# Side-chain swaps in a minibinder against a Wellingtonvirus endonuclease

The site on this Wellingtonvirus endonuclease poses a mixed chemical problem. A binder must cover aromatic and aliphatic side chains on a helix, satisfy backbone hydrogen bonds along a neighbouring strand, and accommodate a polar loop near the N-terminus. The effects described here are computational, with every structure and outcome coming from prediction and none from experiment.

Target sequence: MFANSVVSAETLTFFQTRTSKQLAEGGVIDIPMVPVIEAFAQLPSIATVLCCAGHVRVENGKRRTRTPHHIMFVVDANGYKTLERLYCLWQETEHADAVMLSVSRLLHMRESGFKGYYPIWKFQFTQRPEPEVIERLCRTWVKIAKTCKE

Starting binder, 73 residues: MDKLNLPKNVLFIIELIREDGKFAIVHVDLEKKEVIMRGYDLDPKEMKKEKKIVKEFLKELFGEEWAKLVKVE

Here is the predicted structure of the unmutated complex.
Amino acid sequence: MFANSVVSAETLTFFQTRTSKQLAEGGVIDIPMVPVIEAFAQLPSIATVLCCAGHVRVENGKRRTRTPHHIMFVVDANGYKTLERLYCLWQETEHADAVMLSVSRLLHMRESGFKGYYPIWKFQFTQRPEPEVIERLCRTWVKIAKTCKE
Amino acid sequence: MDKLNLPKNVLFIIELIREDGKFAIVHVDLEKKEVIMRGYDLDPKEMKKEKKIVKEFLKELFGEEWAKLVKVE
Repeated sequence: MFANSVVSAETLTFFQTRTSKQLAEGGVIDIPMVPVIEAFAQLPSIATVLCCAGHVRVENGKRRTRTPHHIMFVVDANGYKTLERLYCLWQETEHADAVMLSVSRLLHMRESGFKGYYPIWKFQFTQRPEPEVIERLCRTWVKIAKTCKE
Repeated sequence: MDKLNLPKNVLFIIELIREDGKFAIVHVDLEKKEVIMRGYDLDPKEMKKEKKIVKEFLKELFGEEWAKLVKVE
């Protein structure tokens, strides 16, 4: 099993279960992201870790991104196909120049009781997350995830 | 496991985030076949260690030829 960019099936199932509990209990996932994470949860070989709709902060009269719109996730050994398709579908949208894909080696997951390193993937968007931008990105995510599921 | 196949006109990023808060960022330009690595608060010994990890990531993601392209800035 490759440990650098993918997780085990057991770890994937852990995050899929965690996400299902978060969706059922409410209050953890930002309201605009709920339908996004619901659609994302139907995809094979991928599981959400964290997400944020995005936050803007006003500093000295200027609006700045405090937290970009993003989804953090893991994939298992079969997940490259899902990841590739999601990214390629984003390239067909008006947001192609704004979407960034990354993988991070080091992330501590204190709330899960796990202490270790997971390869965490992230889709992140460079647009300032104004409410109308968040709404458009979330709507597009749902369309892309549903298309990718096919 | 197959290699990751992304559109070549896209900038791919690898982040190495350490427990001490130091980090490295790697920009992978698939079109130009360029890999640029920058460390933040890393000394040369730490940078060498992180570069080895980056090379392993690149081999897994894109293939062995990519590991040889790493340039530190």

The binder's N-terminal loop lies on the target helix, its first strand pairs with the target strand, and its first helix reaches the target's N-terminal loop. Each round makes one or two swaps in the parent, the best design so far, and compares the variant with it.

## Round 1: Pro7Trp

Pro7, in the binder's N-terminal loop, rests against target Tyr87 and Cys88. With tryptophan here, the design is expected to be a much weaker binder, and no reliable bound structure emerges. Proline is compact and restrains the backbone, so a large indole may both crowd the helix and loosen the loop.

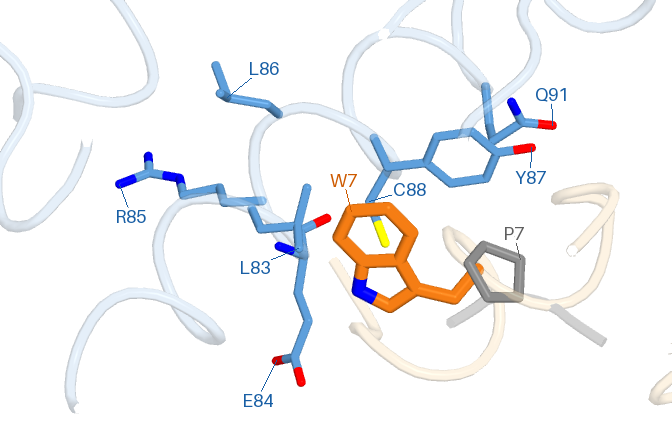
Pro7Trp, overlaid on the parent's pose near target Tyr87 and Cys88, with the old side chain gray, the new one orange and target residues blue. Throughout, dashed lines are the polar contacts of just the one model drawn; the text follows the consensus of the predictions, so the two can differ.

## Round 2: Val10Gln

Binder Val10, just before the first strand, touches target Tyr87. Glutamine leaves the predicted binding essentially unchanged, and the parent stays. Gln10 retains the Tyr87 contact and hydrogen bonds to target Gln91, which binder Pro7 now also touches. The new bond may merely replace bonds to water, leaving little net gain.

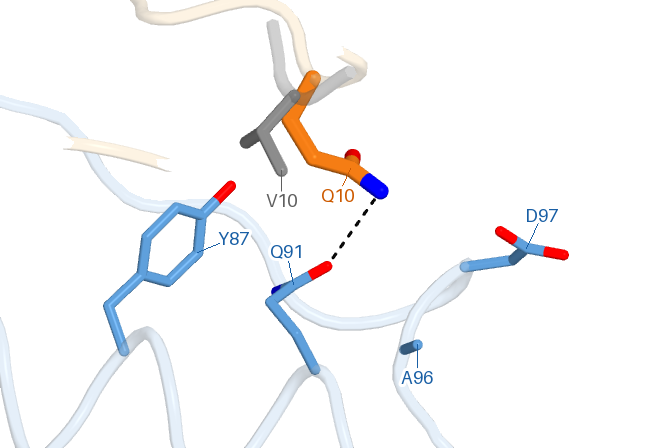
Val10Gln with target Tyr87 and Gln91.

## Round 3: Leu4Phe and Glu19Ile

Binder Leu4 sits among target Tyr80, Leu83, Glu84 and Trp121, while Glu19, in the loop after the first strand, grazes target Tyr117. A much weaker binder is expected from this pair, and its placement on the target is uncertain. Phenylalanine may overfill the space around position 4, but the two swaps cannot be separated.

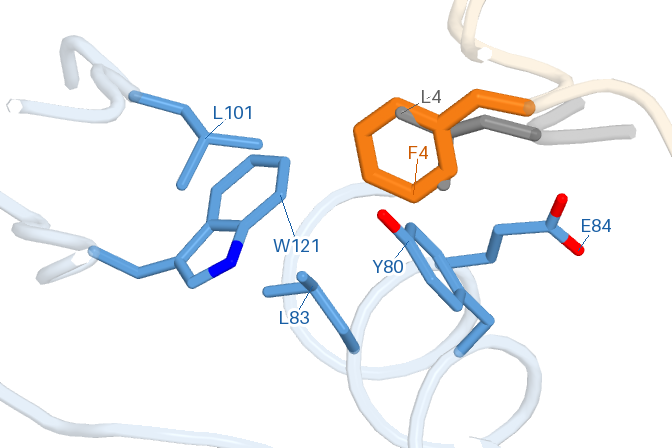
Leu4Phe among target Tyr80, Leu83, Glu84 and Trp121.

## Round 4: Val10Phe

This swap puts an aromatic ring in place of the binder valine that touches target Tyr87. The variant is expected to bind much more weakly. Phe10 reaches target Leu101 as well as Tyr87, so the added contact brings no benefit. A rigid ring may be harder to accommodate here than flexible glutamine.

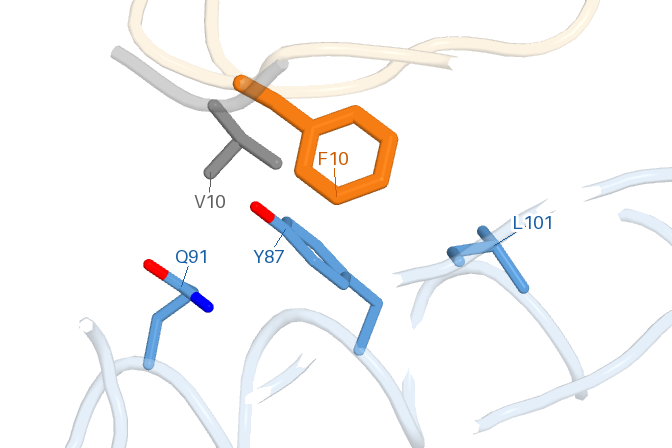
Val10Phe with target Tyr87, Gln91 and Leu101.

## Round 5: Leu6Phe

Leu6 of the binder loop bridges target Tyr87 and Leu101. Phenylalanine is expected to make a far weaker binder. The ring keeps both partners, but binder Met1 loses target Val6 and Ala77, and binder Leu4 loses target Glu84. Binder Glu60 gains a hydrogen bond to the backbone of target Ala3. The extra bulk probably displaces the loop.

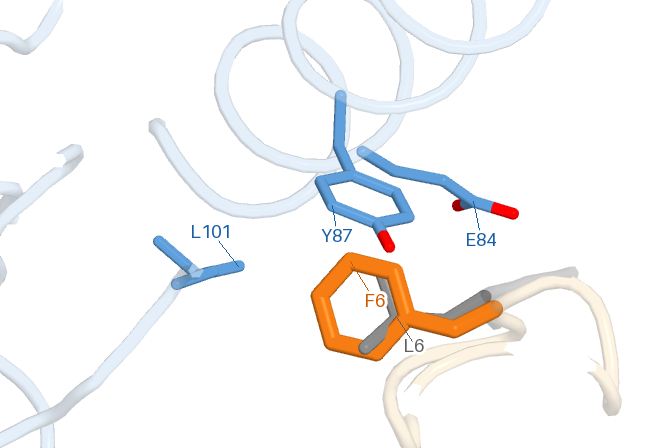
Leu6Phe beside target Glu84, Tyr87 and Leu101.

## Round 6: Asp2Leu

Asp2, near the binder's N-terminus, makes only glancing contact with target Tyr80. The leucine variant is expected to be a weaker binder. Leu2 settles against target Val6, Ala77 and Tyr80, exactly the partners that binder Met1 gives up. The two hydrophobic side chains appear to compete for one patch, so the swap removes a charge without covering anything new.

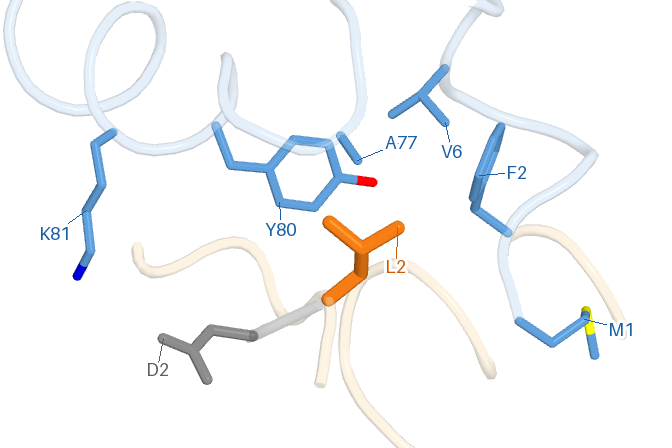
Asp2Leu with target Val6, Ala77 and Tyr80.

## Round 7: Asp2Ser and Arg18Asn

Binder Asp2 brushes target Tyr80, and Arg18, at the end of the first strand, has no consistent partner on the target. Together the swaps are expected to weaken binding greatly. Ser2 makes no stable contact, and Asn18 only grazes target Leu107. Binder Lys3 and Glu60 engage target Tyr80, while binder Met1 leaves Val6, Ala77 and Tyr80. Losing that hydrophobic cover may contribute, though either swap could be responsible.

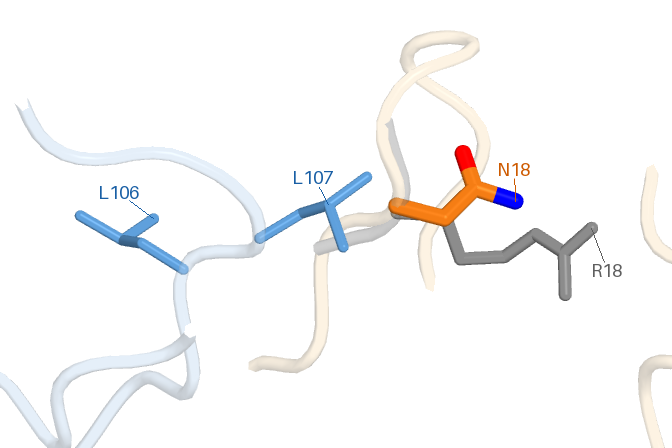
Arg18Asn near target Leu106 and Leu107.

## Round 8: Asn5Phe

Asn5 in the binder loop hydrogen bonds through its backbone to target Glu84. The phenylalanine variant is expected to be a much weaker binder, with no dependable model of the complex. Although the bond needs no particular side chain, a large hydrophobic ring beside a carboxylate may disturb the loop shape that supports it.

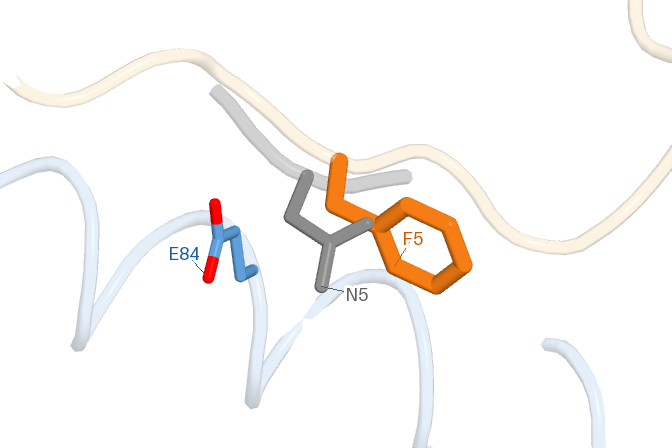
Asn5Phe beside target Glu84.

## Round 9: Leu4Ala

Alanine trims the binder side chain that lies among target Tyr80, Leu83, Glu84 and Trp121. Much weaker binding is expected, and the prediction settles on no convincing arrangement. A methyl group probably cannot fill the space that leucine occupies. This single swap points to Leu4 as an anchor.

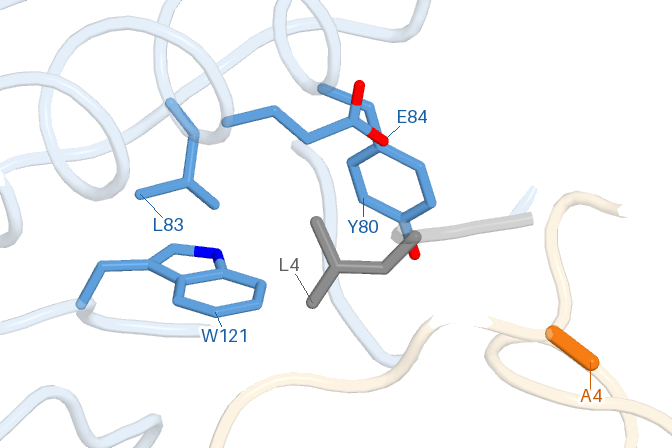
Leu4Ala, overlaid on the parent's pose, with target Tyr80, Leu83, Glu84 and Trp121.

## Round 10: Phe12Ile and Arg18Val

On the binder's first strand, Phe12 covers target Leu101, Val103 and Trp121, whereas Arg18 has no lasting target contact. The double variant is expected to be a far weaker binder. Ile12 scarcely reaches Leu101, and Val18 finds no partner. Binder Leu6 trades target Leu101 for Glu84, and binder Ile13 loses target Ser102. Isoleucine's branch next to the backbone may fit poorly, but a cost from removing Arg18 is also possible.

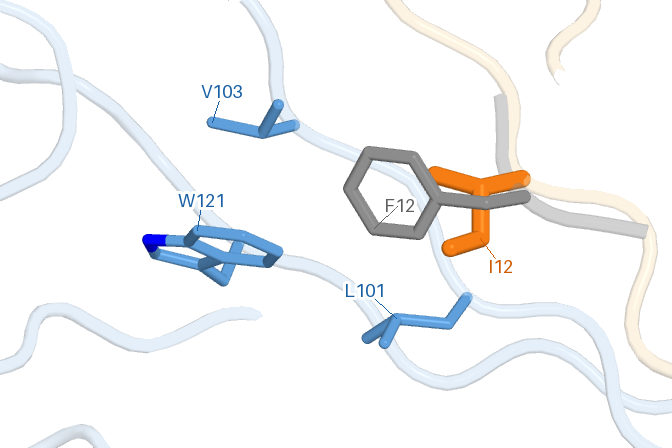
Phe12Ile with target Leu101, Val103 and Trp121.

## Round 11: Leu16Phe and Glu19Asp

Leu16 on the binder strand lies against target Arg105, and binder Glu19 lightly touches target Tyr117. This combination is expected to bind much more weakly. Phe16 keeps Arg105 and Asp19 hydrogen bonds to Tyr117, but binder Phe57 loses Arg105 and binder Ile13 loses target Ser102. The new ring may crowd the arginine, although neither swap is tested alone.

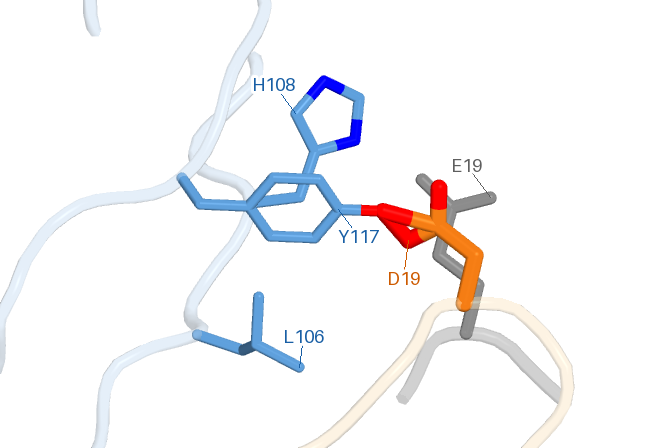
Glu19Asp near target Leu106, His108 and Tyr117.

## Round 12: Phe12Leu

Leucine replaces the binder ring that covers target Leu101, Val103 and Trp121. The design is expected to be a stronger binder and becomes the parent. Leu12 retains only Leu101, but binder Leu11 now touches target Met100 and forms a backbone-to-backbone hydrogen bond with Leu101. Binder Leu6 gains target Glu84, while binder Ile13 loses target Ser102. A smaller side chain may let the strands close together, with leucine's more distant branch preserving packing that isoleucine largely misses.

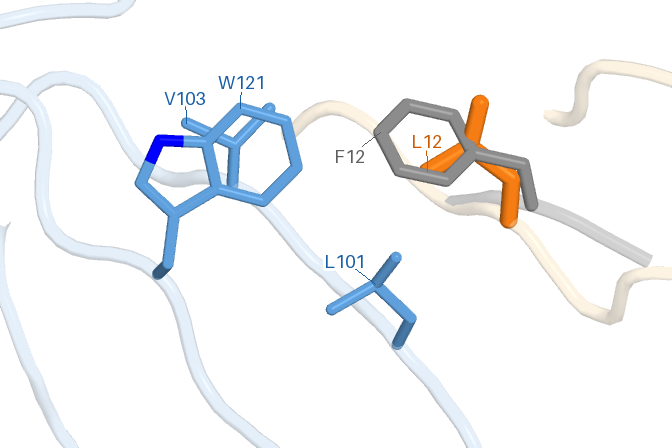
Phe12Leu with target Leu101, Val103 and Trp121.

## Round 13: Val54Ala

Val54 lies in the binder's first helix and makes no sustained contact with the target. With alanine, a stronger binder is expected, and the swap is carried forward alongside Leu12. Ala54 is likewise out of contact. Binder Ile13 regains target Ser102, while binder Leu11 loses its new links to target Met100 and Leu101. These contacts do not explain the gain, which may reflect internal packing or alanine's preference for helices.

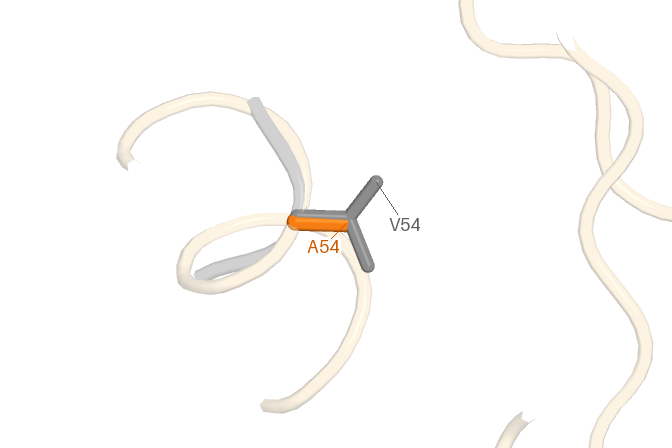
Val54Ala, with no target residue near enough to draw.

## Round 14: Asn5Lys and Leu11Lys

Binder Asn5 holds target Glu84 through a backbone hydrogen bond, and binder Leu11 now only skims target Leu101. The two lysines are expected to give a binder of similar strength, so neither is kept. Both positions retain their contacts, and Lys5 forms no salt bridge with Glu84. Binder Leu6 loses target Leu101, and binder Leu61 loses target Ser5. Position 5 seems to accept a flexible polar side chain more readily than a hydrophobic ring.

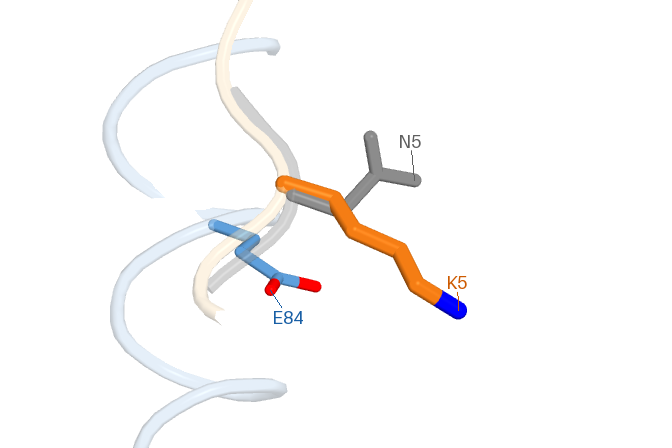
Asn5Lys beside target Glu84.

## Round 15: Asp2Glu and Glu19Pro

In the current parent, binder Asp2 grazes target Tyr80 and binder Glu19 rests on target Leu107. The pair is expected to yield a weaker binder. Glu2 just reaches target Tyr80 and Lys81, Pro19 lies against target Tyr117 instead of Leu107, and binder Leu61 loses target Ser5. Proline lacks a backbone NH and may reshape the loop, but its share of the loss is unresolved.

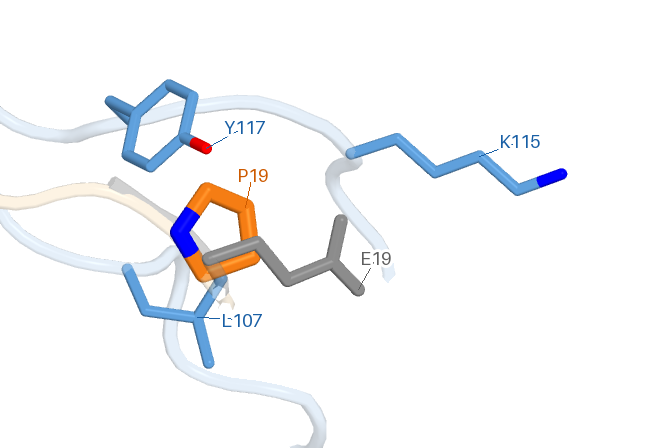
Glu19Pro with target Leu107, Lys115 and Tyr117.

## Round 16: Leu6Ile and Leu16Phe

Binder Leu6 contacts target Glu84, Tyr87 and Leu101, and binder Leu16 contacts target Arg105. The variant is expected to be a much weaker binder, and no trustworthy pose is found. Isoleucine's different branching could disturb the loop. However, Phe16 also appears in the large predicted loss of round 11, so position 6 need not be the cause.

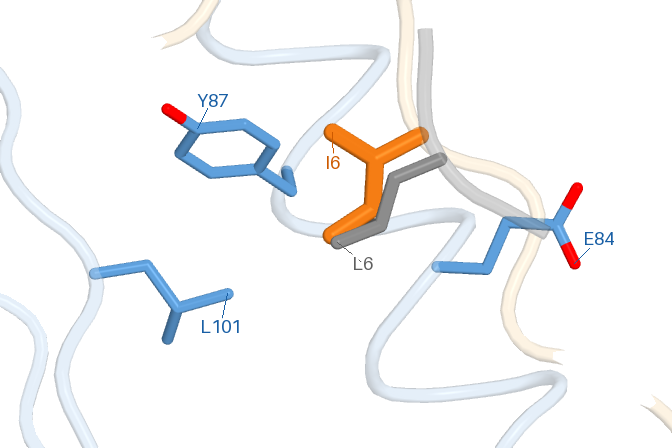
Leu6Ile with target Glu84, Tyr87 and Leu101.

## Round 17: Lys3Trp

Lys3 in the binder loop makes marginal contact with target Tyr80 and Glu84. Tryptophan is expected to weaken binding sharply. Trp3 lies against Glu84, and binder Leu12 gains target Ser102, so the contacts alone do not account for the loss. A positive charge may suit the neighbourhood of this glutamate better than an indole does.

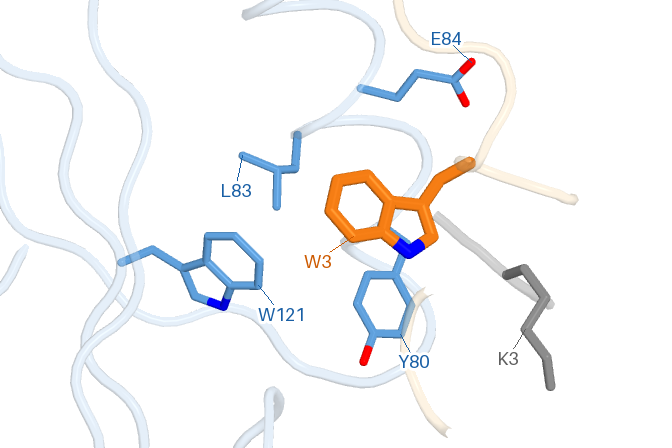
Lys3Trp, with the old binder overlaid on the new pose, near target Tyr80, Leu83, Glu84 and Trp121.

## Round 18: Val10Gly and Phe57Met

Binder Val10 touches target Tyr87, while Phe57, in the binder's first helix, spans target Asn4, Ser5, Val103 and Arg105. The result is expected to be a stronger binder, and both swaps pass into the new parent. Gly10 hardly touches Tyr87, but the backbone of binder Leu11 now hydrogen bonds to it, and binder Leu12 gains target Ser102. Met57 keeps all of the ring's partners except Ser5. Glycine may make room for the new bond, and flexible methionine may conform better to the surface, but neither can be credited alone.

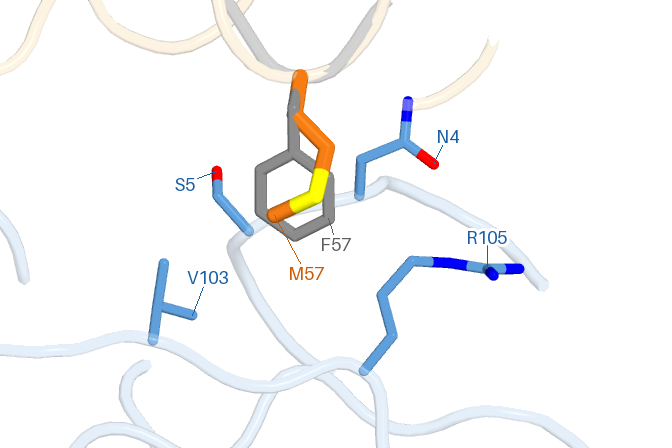
Phe57Met with target Asn4, Ser5, Val103 and Arg105.

## Round 19: Glu60Arg and Leu61Val

In the binder helix, Glu60 touches target Ala3 and Asn4, and hydrogen bonds to the backbone of Asn4 and Ser5 and to the Ser5 side chain. Binder Leu61 lies against target Ser5, Tyr80 and Trp121. A weaker binder is expected after these swaps. Arg60 keeps Ala3 and bonds to Asn4, while Val61 only brushes Ser5 and Tyr80. Binder Met57 loses Asn4, although binder Glu50 gains a salt bridge with target Arg105. Arginine cannot replace a carboxylate as a hydrogen-bond acceptor, and valine has less reach, so both may contribute.

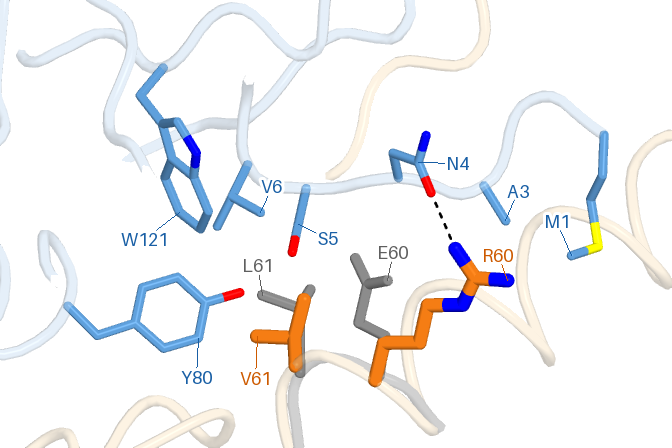
Glu60Arg and Leu61Val with target Ala3, Asn4, Ser5, Tyr80 and Trp121.

## The best design

The design from round 18 is the best overall, carrying Val10Gly, Phe12Leu, Val54Ala and Phe57Met. It is expected to be a much stronger binder than the starting design, and its interface is predicted with confidence.

Final binder: MDKLNLPKNGLLIIELIREDGKFAIVHVDLEKKEVIMRGYDLDPKEMKKEKKIAKEMLKELFGEEWAKLVKVE

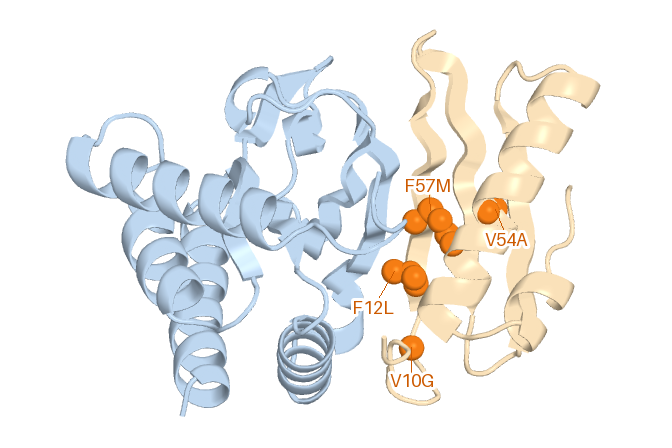
The whole final complex, with the target pale blue, the binder pale orange and the side chains that differ from the start as orange spheres.

## What the predictions favor at this site

Against the target helix, the predictions favor a closely fitting binder loop. Leu4 fills the space among target Tyr80, Leu83, Glu84 and Trp121, Leu6 bridges target Tyr87 and Leu101, and compact Pro7 meets target Tyr87 and Cys88. Binder Met1 covers target Val6 and Ala77. Polar residues suit binder positions 2, 3 and 5, the last bonding to target Glu84 through its backbone.

Along the target strand, the backbones of binder Ile13 and Glu15 pair with target Leu101, Val103 and Arg105. Leucine is preferred at binder position 12 and remains the best-supported choice at 16. The binder helix presents Met57 to target Val103 and Arg105, the Glu60 carboxylate to target Asn4 and Ser5, and Leu61 to target Tyr80 and Trp121. Alanine is favored at binder position 54, while the support for Gly10 and Met57 is joint.

The main thing to avoid is added aromatic bulk. Every variant that introduces phenylalanine or tryptophan is predicted to bind much more weakly, whereas every retained swap makes a side chain smaller. Trimming has limits, since the predictions also disfavor alanine at position 4 and the combined replacement of Glu60 and Leu61. Overall, they favor moderately sized hydrophobic anchors that leave room for backbone hydrogen bonds.